# Shaping a nanobody against an Hpt domain

The binder in this tutorial covers a largely helical surface on an Hpt domain-containing protein from Alphaproteobacteria, where hydrophobic side chains lie among charged ones. Every structure and binding effect here is predicted by computation, not measured.

Target sequence: METKAKLRITIDKDLEDIVPGYLENREKDVILLPQAIRENNFDSLKMIGHRMKGSGAGYGFQQISDIGNSIEQAAAIQDLATIRDCLDQLIDYLGKIEVVYE

Starting nanobody, 123 residues: QVQLQESGGGLVQPGGSLRLSCAASGDDFRIPIMGWYRQAPGHQRELVAVKGLVHLQKYTESVKGRFTISRDNARKMVYLQMNSLKPEDTAVYYCNAEQLEFTDTSFEPKDYWGQGTQVTVSS

Co-folded model of the target and the binder:
Amino acid sequence: METKAKLRITIDKDLEDIVPGYLENREKDVILLPQAIRENNFDSLKMIGHRMKGSGAGYGFQQISDIGNSIEQAAAIQDLATIRDCLDQLIDYLGKIEVVYE
Amino acid sequence: QVQLQESGGGLVQPGGSLRLSCAASGDDFRIPIMGWYRQAPGHQRELVAVKGLVHLQKYTESVKGRFTISRDNARKMVYLQMNSLKPEDTAVYYCNAEQLEFTDTSFEPKDYWGQGTQVTVSS
Repeated sequence: METKAKLRITIDKDLEDIVPGYLENREKDVILLPQAIRENNFDSLKMIGHRMKGSGAGYGFQQISDIGNSIEQAAAIQDLATIRDCLDQLIDYLGKIEVVYE
Repeated sequence: QVQLQESGGGLVQPGGSLRLSCAASGDDFRIPIMGWYRQAPGHQRELVAVKGLVHLQKYTESVKGRFTISRDNARKMVYLQMNSLKPEDTAVYYCNAEQLEFTDTSFEPKDYWGQGTQVTVSS
């Protein structure tokens, strides 16, 4: 079995009831982004990027905010290549995080 | 490319349990959606359960409360724990992965399927 790096994220235990739903919604963004890319739907891409940017850091997921900002900026200039890279980064991040409540 | 291999099927009595495993091999396993489908003789293939990268999951109504999907991204495994099995659960169970495949201008979803594993619940 190949060893993979995990990204441990420690979050305030008071957020334990909220964070799983927040992350589920980001997984839905992973589903929505390819559809918006295929349709060249830059308005949807901006909206998805904006909500990721505005929410990630508050829950302890700074990298989600960073990716969201990049998506929003790339959508504003119709830079699909950057948006595709951001989607890969989001998939990689979500696939390796391990949330710990303390 | 992703290859999927199911295991864990078999014959079980009503009320019994089985655990299906799906091993993924190939490129990066960080596939957004993995799942289980089933097909009984004379029926169309139907969704049983899907699992996202973290918490996202969905079950068909007839298996809620009895089946549990789980996923181990590091080991490239997806599991289906099947409890309280009924004769109606008899089917070939298929592992499925939806991977995003890069093209010149877009991502395209591409589905990968295992060969299936038979689950038979004796009546």

Residues are numbered sequentially along each chain, not by an antibody scheme. The nanobody's CDR2 loop lies over target Leu23, Glu27 and Leu94, with the backbone of its residues 53 to 56 hydrogen bonded to Glu27. CDR3 reaches Pro34, Arg38, Arg84 and Leu87, while CDR1 touches Val30 and Asp92.

Each variant is made from the best design so far and compared with it. Substituted residues always belong to the binder, and the residues they contact to the target.

## 1. Arg30 to Tyr, Phe102 to Glu, Phe107 to Thr

Arg30 in CDR1 rests against Asp92. In CDR3, Phe102 touches Arg84, and Phe107 covers Pro34 and Leu87. Is predicted binding lower or higher after these substitutions?

Result: Lower, with no reliable placement on the target. Trading two aromatic rings for smaller polar groups may strip away hydrophobic contact, though any of the three could be responsible.

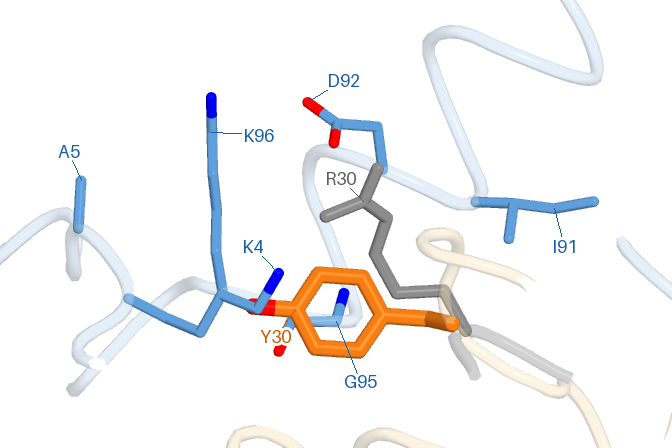
Arg30 to Tyr, overlaid on the earlier pose near Ile91 and Asp92, with the old side chain gray, the new one orange and target residues blue. These views use one predicted model apiece and draw its polar contacts as dashes; the description keeps to bonds found in a majority of the models.

## 2. His55 to Arg, Leu100 to Tyr, Ser106 to Glu

His55 in CDR2 meets Pro20 and Leu23. In CDR3, Leu100 nestles among Pro34, Leu87 and Ile91, and Ser106 grazes Arg84. Would you expect this variant to keep, gain or lose binding?

Result: It is likely to lose a great deal, and no clear complex emerges. Tyrosine may crowd the hydrophobic patch, but the two charged substitutions are also suspects.

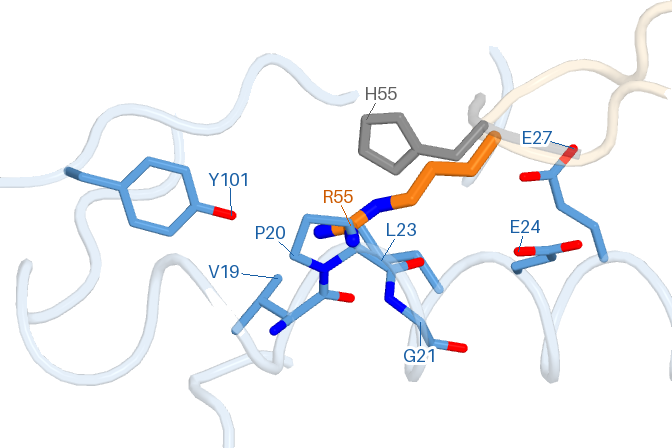
His55 to Arg, overlaid on the earlier pose near Pro20, Leu23 and Glu27.

## 3. Pro32 to Leu, Leu56 to Phe, Thr105 to Val

Pro32 in CDR1 touches Val30, Leu56 in CDR2 lies along Glu24, Glu27 and Lys28, and Thr105 in CDR3 brushes Arg84. Which is predicted to bind more tightly, this variant or the best design so far?

Result: The best design so far, by a wide margin. The variant's position is uncertain, perhaps because the loops lose their shape or the new ring fits poorly.

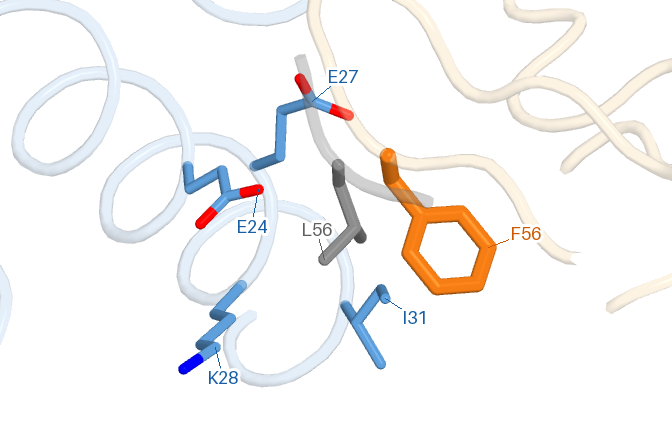
Leu56 to Phe beside Glu24, Glu27 and Lys28.

## 4. Gly52 to Asn, Leu53 to Pro, Glu108 to Lys

In CDR2, Gly52 skims Glu27, and Leu53 sits against Ile91, Leu94 and Gly95. Glu108 in CDR3 has no lasting contact. Does predicted binding fall or rise?

Result: It falls sharply, leaving no dependable pose. Proline has no backbone NH to offer Glu27, a plausible cause that is not tested alone.

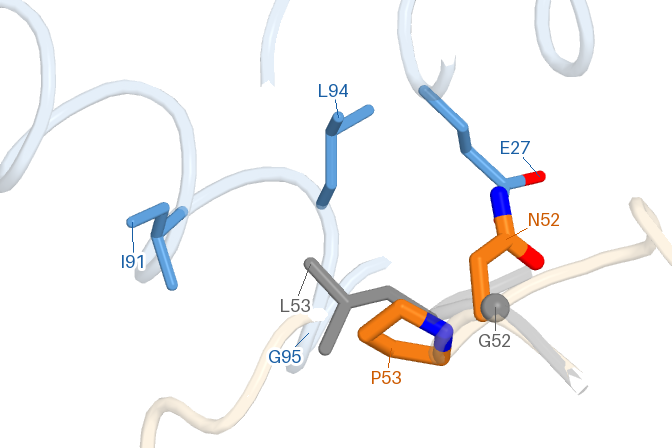
Leu53 to Pro and Gly52 to Asn, overlaid on the earlier pose near Glu27, Ile91 and Leu94.

## 5. Thr105 to Gly

Thr105 in CDR3 makes only glancing contact with Arg84. Is the variant expected to keep, gain or lose binding?

Result: It is likely to lose much of it, and cannot be placed reliably. So faint a contact does not explain this. Glycine's flexibility may let the loop stray from its binding shape.

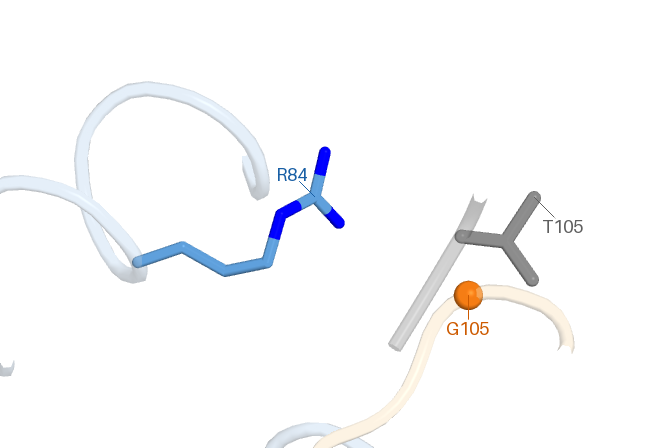
Thr105 to Gly, overlaid on the earlier pose near Arg84.

## 6. Leu53 to Arg, Val54 to Tyr, Leu56 to Pro

All three CDR2 residues bond to Glu27 through their backbone. Leu53 and Val54 share Leu94, Val54 also meets Leu23, and Leu56 reaches Glu24 and Lys28. Compare the variant with the best design so far: which should bind more tightly?

Result: The best design so far is strongly favored, and the variant finds no convincing pose. Added charge, added bulk and a missing backbone NH could each disrupt this closely fitted loop.

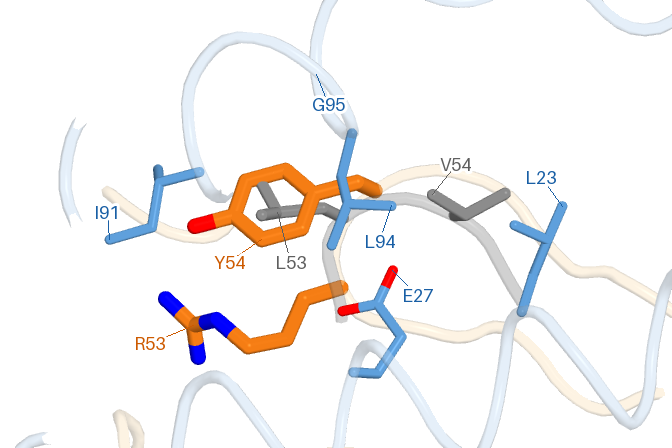
Val54 to Tyr and Leu53 to Arg near Leu23, Glu27 and Leu94.

## 7. Phe107 to Tyr

This adds a hydroxyl to the CDR3 ring covering Pro34 and Leu87. Is predicted binding lower or higher?

Result: Neither; essentially the same, so Phe107 stays. Tyrosine touches Pro34 but not Leu87, and its hydroxyl finds no steady partner on the target.

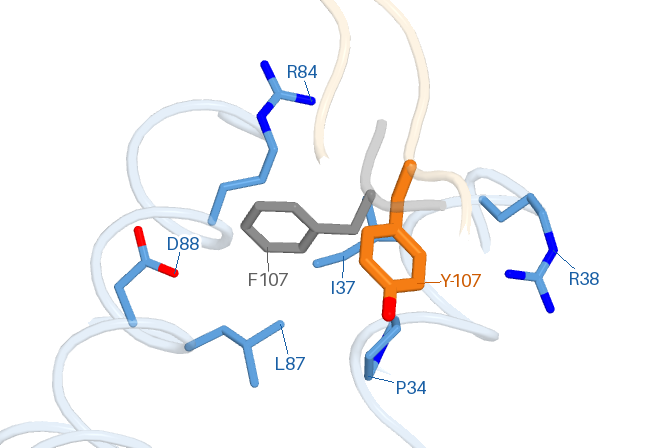
Phe107 to Tyr near Pro34, Leu87 and Asp88.

## 8. His55 to Ser, Asp111 to Asn

His55 in CDR2 leans on Pro20 and Leu23, while Asp111 in CDR3 has no regular partner. Would you predict binding to be kept, gained or lost?

Result: Likely kept, and neither substitution is adopted. Ser55 gives up Leu23 but meets Glu24 and hydrogen bonds to the backbone of Pro20, apparently an even trade. Asn111 makes no steady contact.

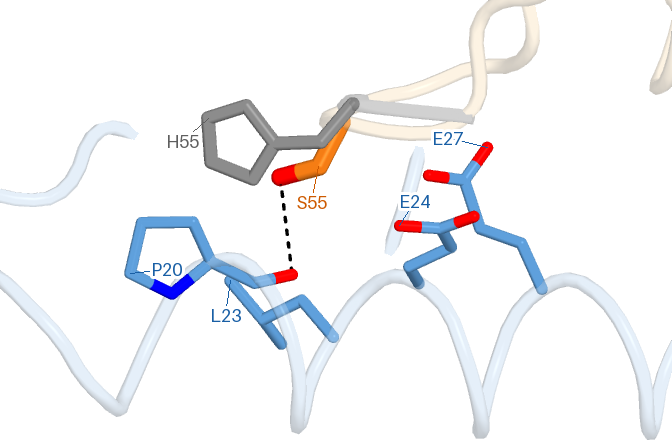
His55 to Ser among Pro20, Leu23, Glu24 and Glu27.

## 9. His55 to Ser

Now the histidine against Pro20 and Leu23 is replaced alone. Which is modelled to bind more tightly, the variant or the best design so far?

Result: Neither; they look equivalent, and His55 remains. Serine makes the same contacts as before, including the backbone bond to Glu27, which may matter more than the ring.

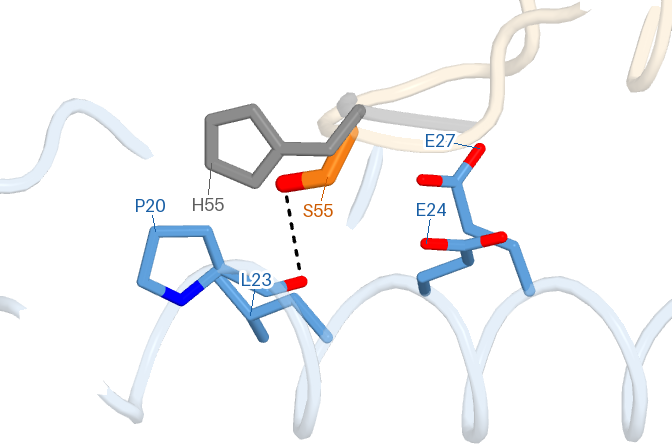
His55 to Ser, on its own, near Pro20, Glu24 and Glu27.

## 10. Leu56 to Phe, Ser106 to Pro

Leu56 in CDR2 runs alongside Glu24, Glu27 and Lys28, and Ser106 in CDR3 just reaches Arg84. Is computed binding weaker or stronger?

Result: Much weaker, with no trustworthy pose. The ring may be too bulky, or proline may bend CDR3 unfavorably.

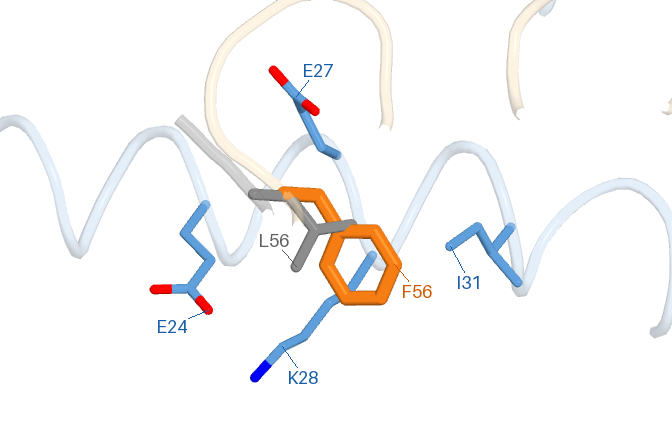
Leu56 to Phe near Glu24, Lys28 and Ile31.

## 11. Arg30 to Ile, Leu56 to Phe

Arg30 in CDR1 lies against Asp92, and Leu56 in CDR2 against Glu24, Glu27 and Lys28. Should this variant keep, gain or lose binding?

Result: It is predicted to lose binding, and its placement is unclear. Phe56 has now appeared in three setbacks, though never alone. Removing a positive charge beside Asp92 could also contribute.

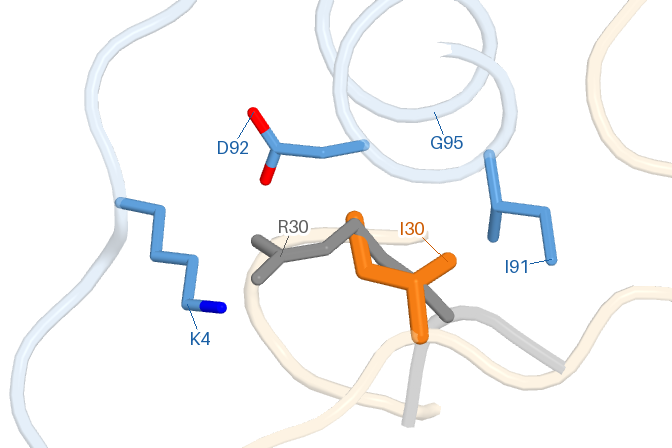
Arg30 to Ile near Ile91 and Asp92.

## 12. Phe102 to Leu, Ser106 to Leu

Both CDR3 residues meet Arg84, Phe102 closely and Ser106 faintly. Between this variant and the best design so far, which is the tighter predicted binder?

Result: The variant, and both leucines are carried forward. Leu102 keeps the Arg84 contact, while Leu106 settles against Arg38. The backbone of Phe107 gains a hydrogen bond to Arg38, and framework Asn73 now nestles against Gly95. Leucine probably suits the hydrocarbon stem of arginine, though the two substitutions cannot be credited separately.

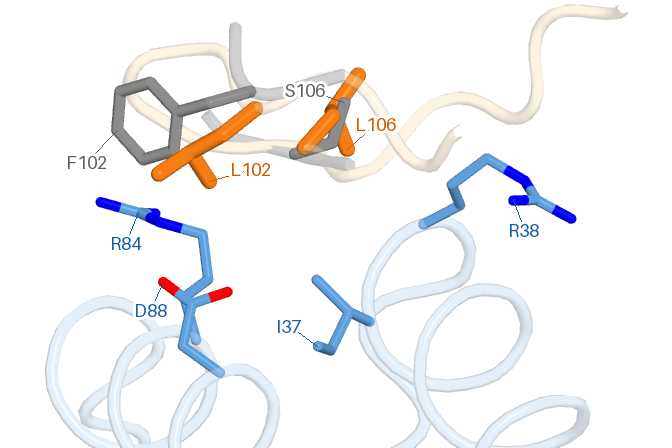
Phe102 to Leu and Ser106 to Leu near Arg38 and Arg84.

## 13. Val54 to Lys, Thr103 to Tyr, Pro109 to Gln

Val54 in CDR2 fits among Leu23, Glu27 and Leu94. In CDR3, Thr103 has no stable contact and Pro109 grazes Arg38. Does predicted binding go down or up?

Result: Far down, with no well-defined complex. Lysine may be unwelcome between two leucines despite the nearby glutamate, and losing proline could loosen CDR3.

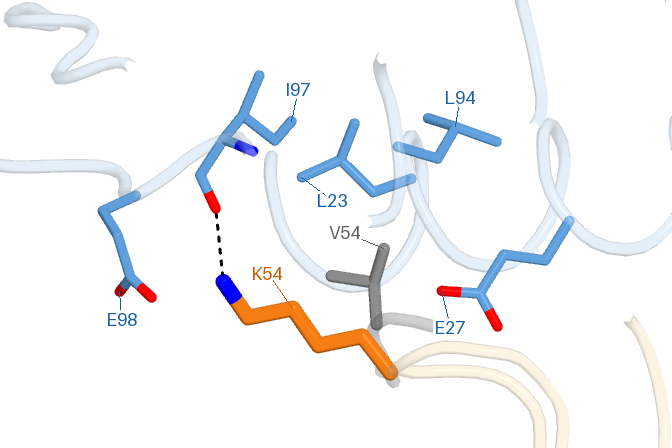
Val54 to Lys near Leu23, Glu27 and Leu94.

## 14. Thr103 to Ile, Phe107 to Tyr, Glu108 to Ile

Within CDR3, Thr103 lacks a steady partner, Phe107 now lies on Arg84 and Leu87, and Glu108 touches Arg38. Do you expect binding to be kept, gained or lost?

Result: A large gain is likely, and all three are adopted. Tyr107 retains the ring's contacts and the backbone bond to Arg38, and adds a hydrogen bond to Asp88, which binder Arg30 stops touching. Ile108 rests on Arg38, while Ile103 has no lasting contact.

Tyrosine made little difference in variant 7, so the altered loop may now bring its hydroxyl within reach of Asp88. The isoleucines may contribute too.

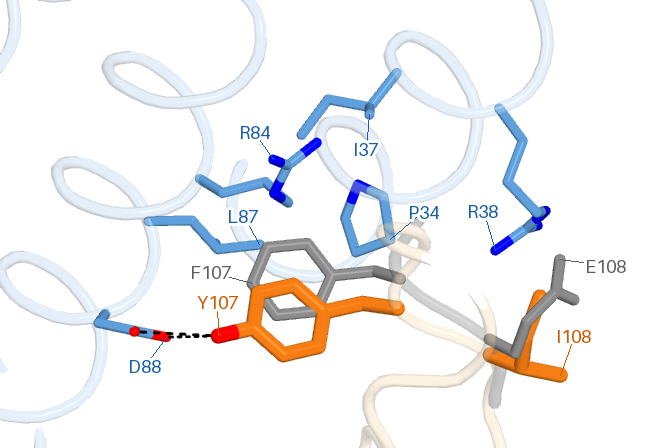
Phe107 to Tyr and Glu108 to Ile near Arg38, Arg84, Leu87 and Asp88.

## 15. Pro32 to Asp, Leu53 to Val

Pro32 in CDR1 sits on Val30, and Leu53 in CDR2 spans Ile91, Leu94 and Gly95. Which should bind more tightly, the variant or the best design so far?

Result: The best design so far is predicted to be far tighter, and the variant has no credible pose. Aspartate puts charge against a hydrophobic residue, and valine may be too short to replace leucine.

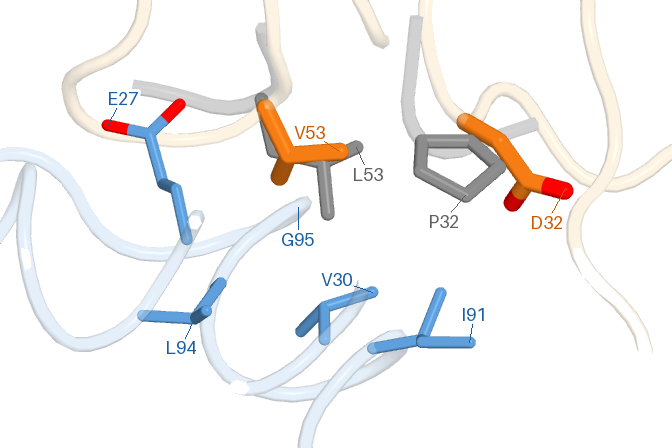
Leu53 to Val and Pro32 to Asp, overlaid on the earlier pose near Val30, Ile91 and Leu94.

## 16. Gly52 to Arg, Val54 to Met, Leu100 to Phe

In CDR2, Gly52 skims Glu27, and Val54 contacts Leu23, Glu27, Leu94 and Ile97. Leu100 in CDR3 touches Pro34. Is modelled binding lower or higher?

Result: Much lower, without a reliable placement. All three side chains grow, so crowding is a reasonable guess.

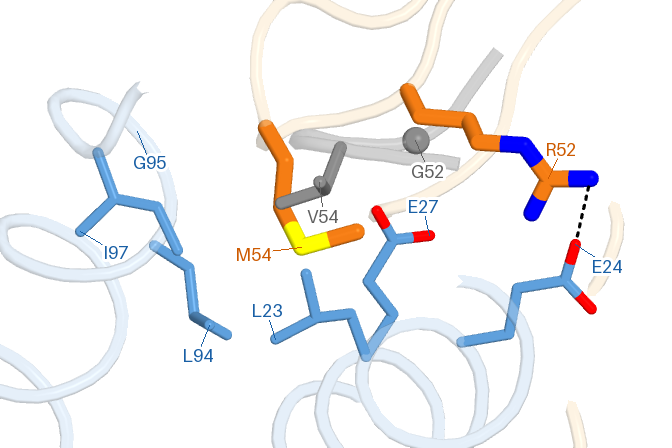
Val54 to Met and Gly52 to Arg near Leu23, Glu27 and Ile97.

## 17. His55 to Ser

His55 in CDR2 still touches Pro20 and Leu23, in a design whose CDR3 carries five substitutions. Is serine expected to keep, gain or lose binding?

Result: Likely to gain, and Ser55 is carried forward. It touches Pro20 and Glu24 and keeps the backbone bond to Glu27, while Val54 loses Leu23. These contacts do not explain why a previously neutral change now helps. Perhaps the smaller residue suits a slightly shifted fit.

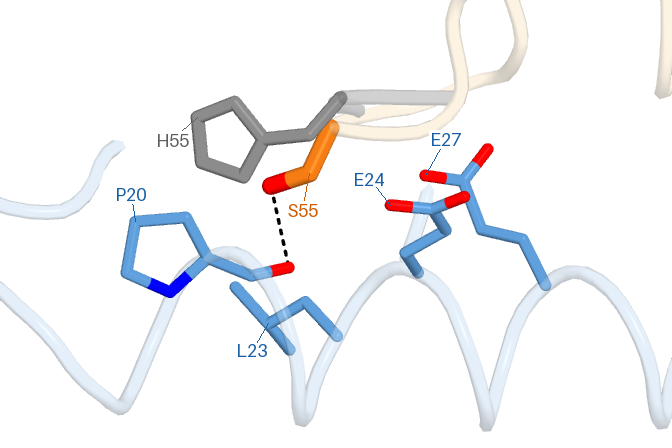
His55 to Ser near Pro20, Leu23, Glu24 and Glu27.

## 18. Arg30 to Leu, Leu56 to Ala

Arg30 in CDR1 now rests on Ile91, and Leu56 in CDR2 on Glu24 and Glu27. Set against the best design so far, which binds more tightly in the prediction?

Result: The best design so far, by a long way, with the variant's pose unresolved. Alanine may leave a gap over the glutamates, although losing the arginine could matter as well.

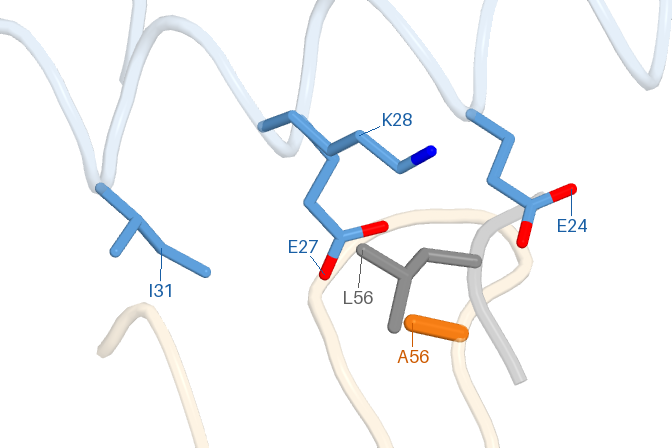
Leu56 to Ala beside Glu24 and Glu27.

## 19. Gln99 to Lys

Gln99 in CDR3 makes no consistent contact with the target. Is predicted binding lower or higher with lysine?

Result: Neither; about the same, so Gln99 stays. Tyr107 picks up Pro34, but Lys99 has no steady partner, probably leaving its charge little to do.

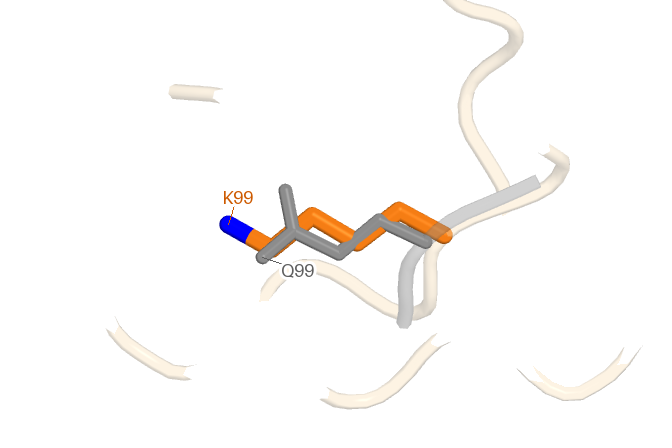
Gln99 to Lys, with no target residue close enough to be drawn.

## What this target wants from a binder

Variant 17 is the best design overall, with a confidently modelled interface and far better predicted binding than the start. It carries His55 to Ser, Phe102 to Leu, Thr103 to Ile, Ser106 to Leu, Phe107 to Tyr and Glu108 to Ile.

Final sequence: QVQLQESGGGLVQPGGSLRLSCAASGDDFRIPIMGWYRQAPGHQRELVAVKGLVSLQKYTESVKGRFTISRDNARKMVYLQMNSLKPEDTAVYYCNAEQLELIDTLYIPKDYWGQGTQVTVSS

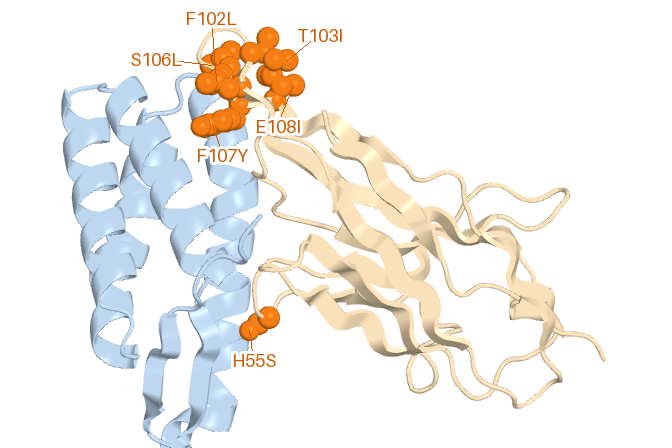
The final complex, with the target pale blue, the binder pale orange and the substituted side chains as orange spheres.

The predictions favor a CDR2 whose backbone at positions 53 to 56 hydrogen bonds to target Glu27. Its side chains are modest in size: Leu53 against Ile91 and Leu94, Val54 against Leu94 and Ile97, Ser55 beside Pro20, and Leu56 along Glu24 and Glu27. Nearby, binder Arg30 and Pro32 cover Ile91 and Val30, and Asn73 bonds to the backbone of Gly95.

In CDR3, they favor aliphatic side chains at 106 and 108 against target Arg38, leucine at 100 against Pro34, and a tyrosine at 107 that lies on Arg84 and Leu87 while bonding to Asp88. Even charged target residues can offer surfaces for hydrophobic packing.

The clearest thing to avoid is glycine at 105, in place of a threonine whose backbone bonds to Arg84 in the final design. Proline or bulky residues in CDR2, shorter side chains at 53 or 56, and aromatic rings at 100 also look unfavorable, though all were tried alongside other changes. A neutral substitution, however, can be worth revisiting once the rest of the interface has changed.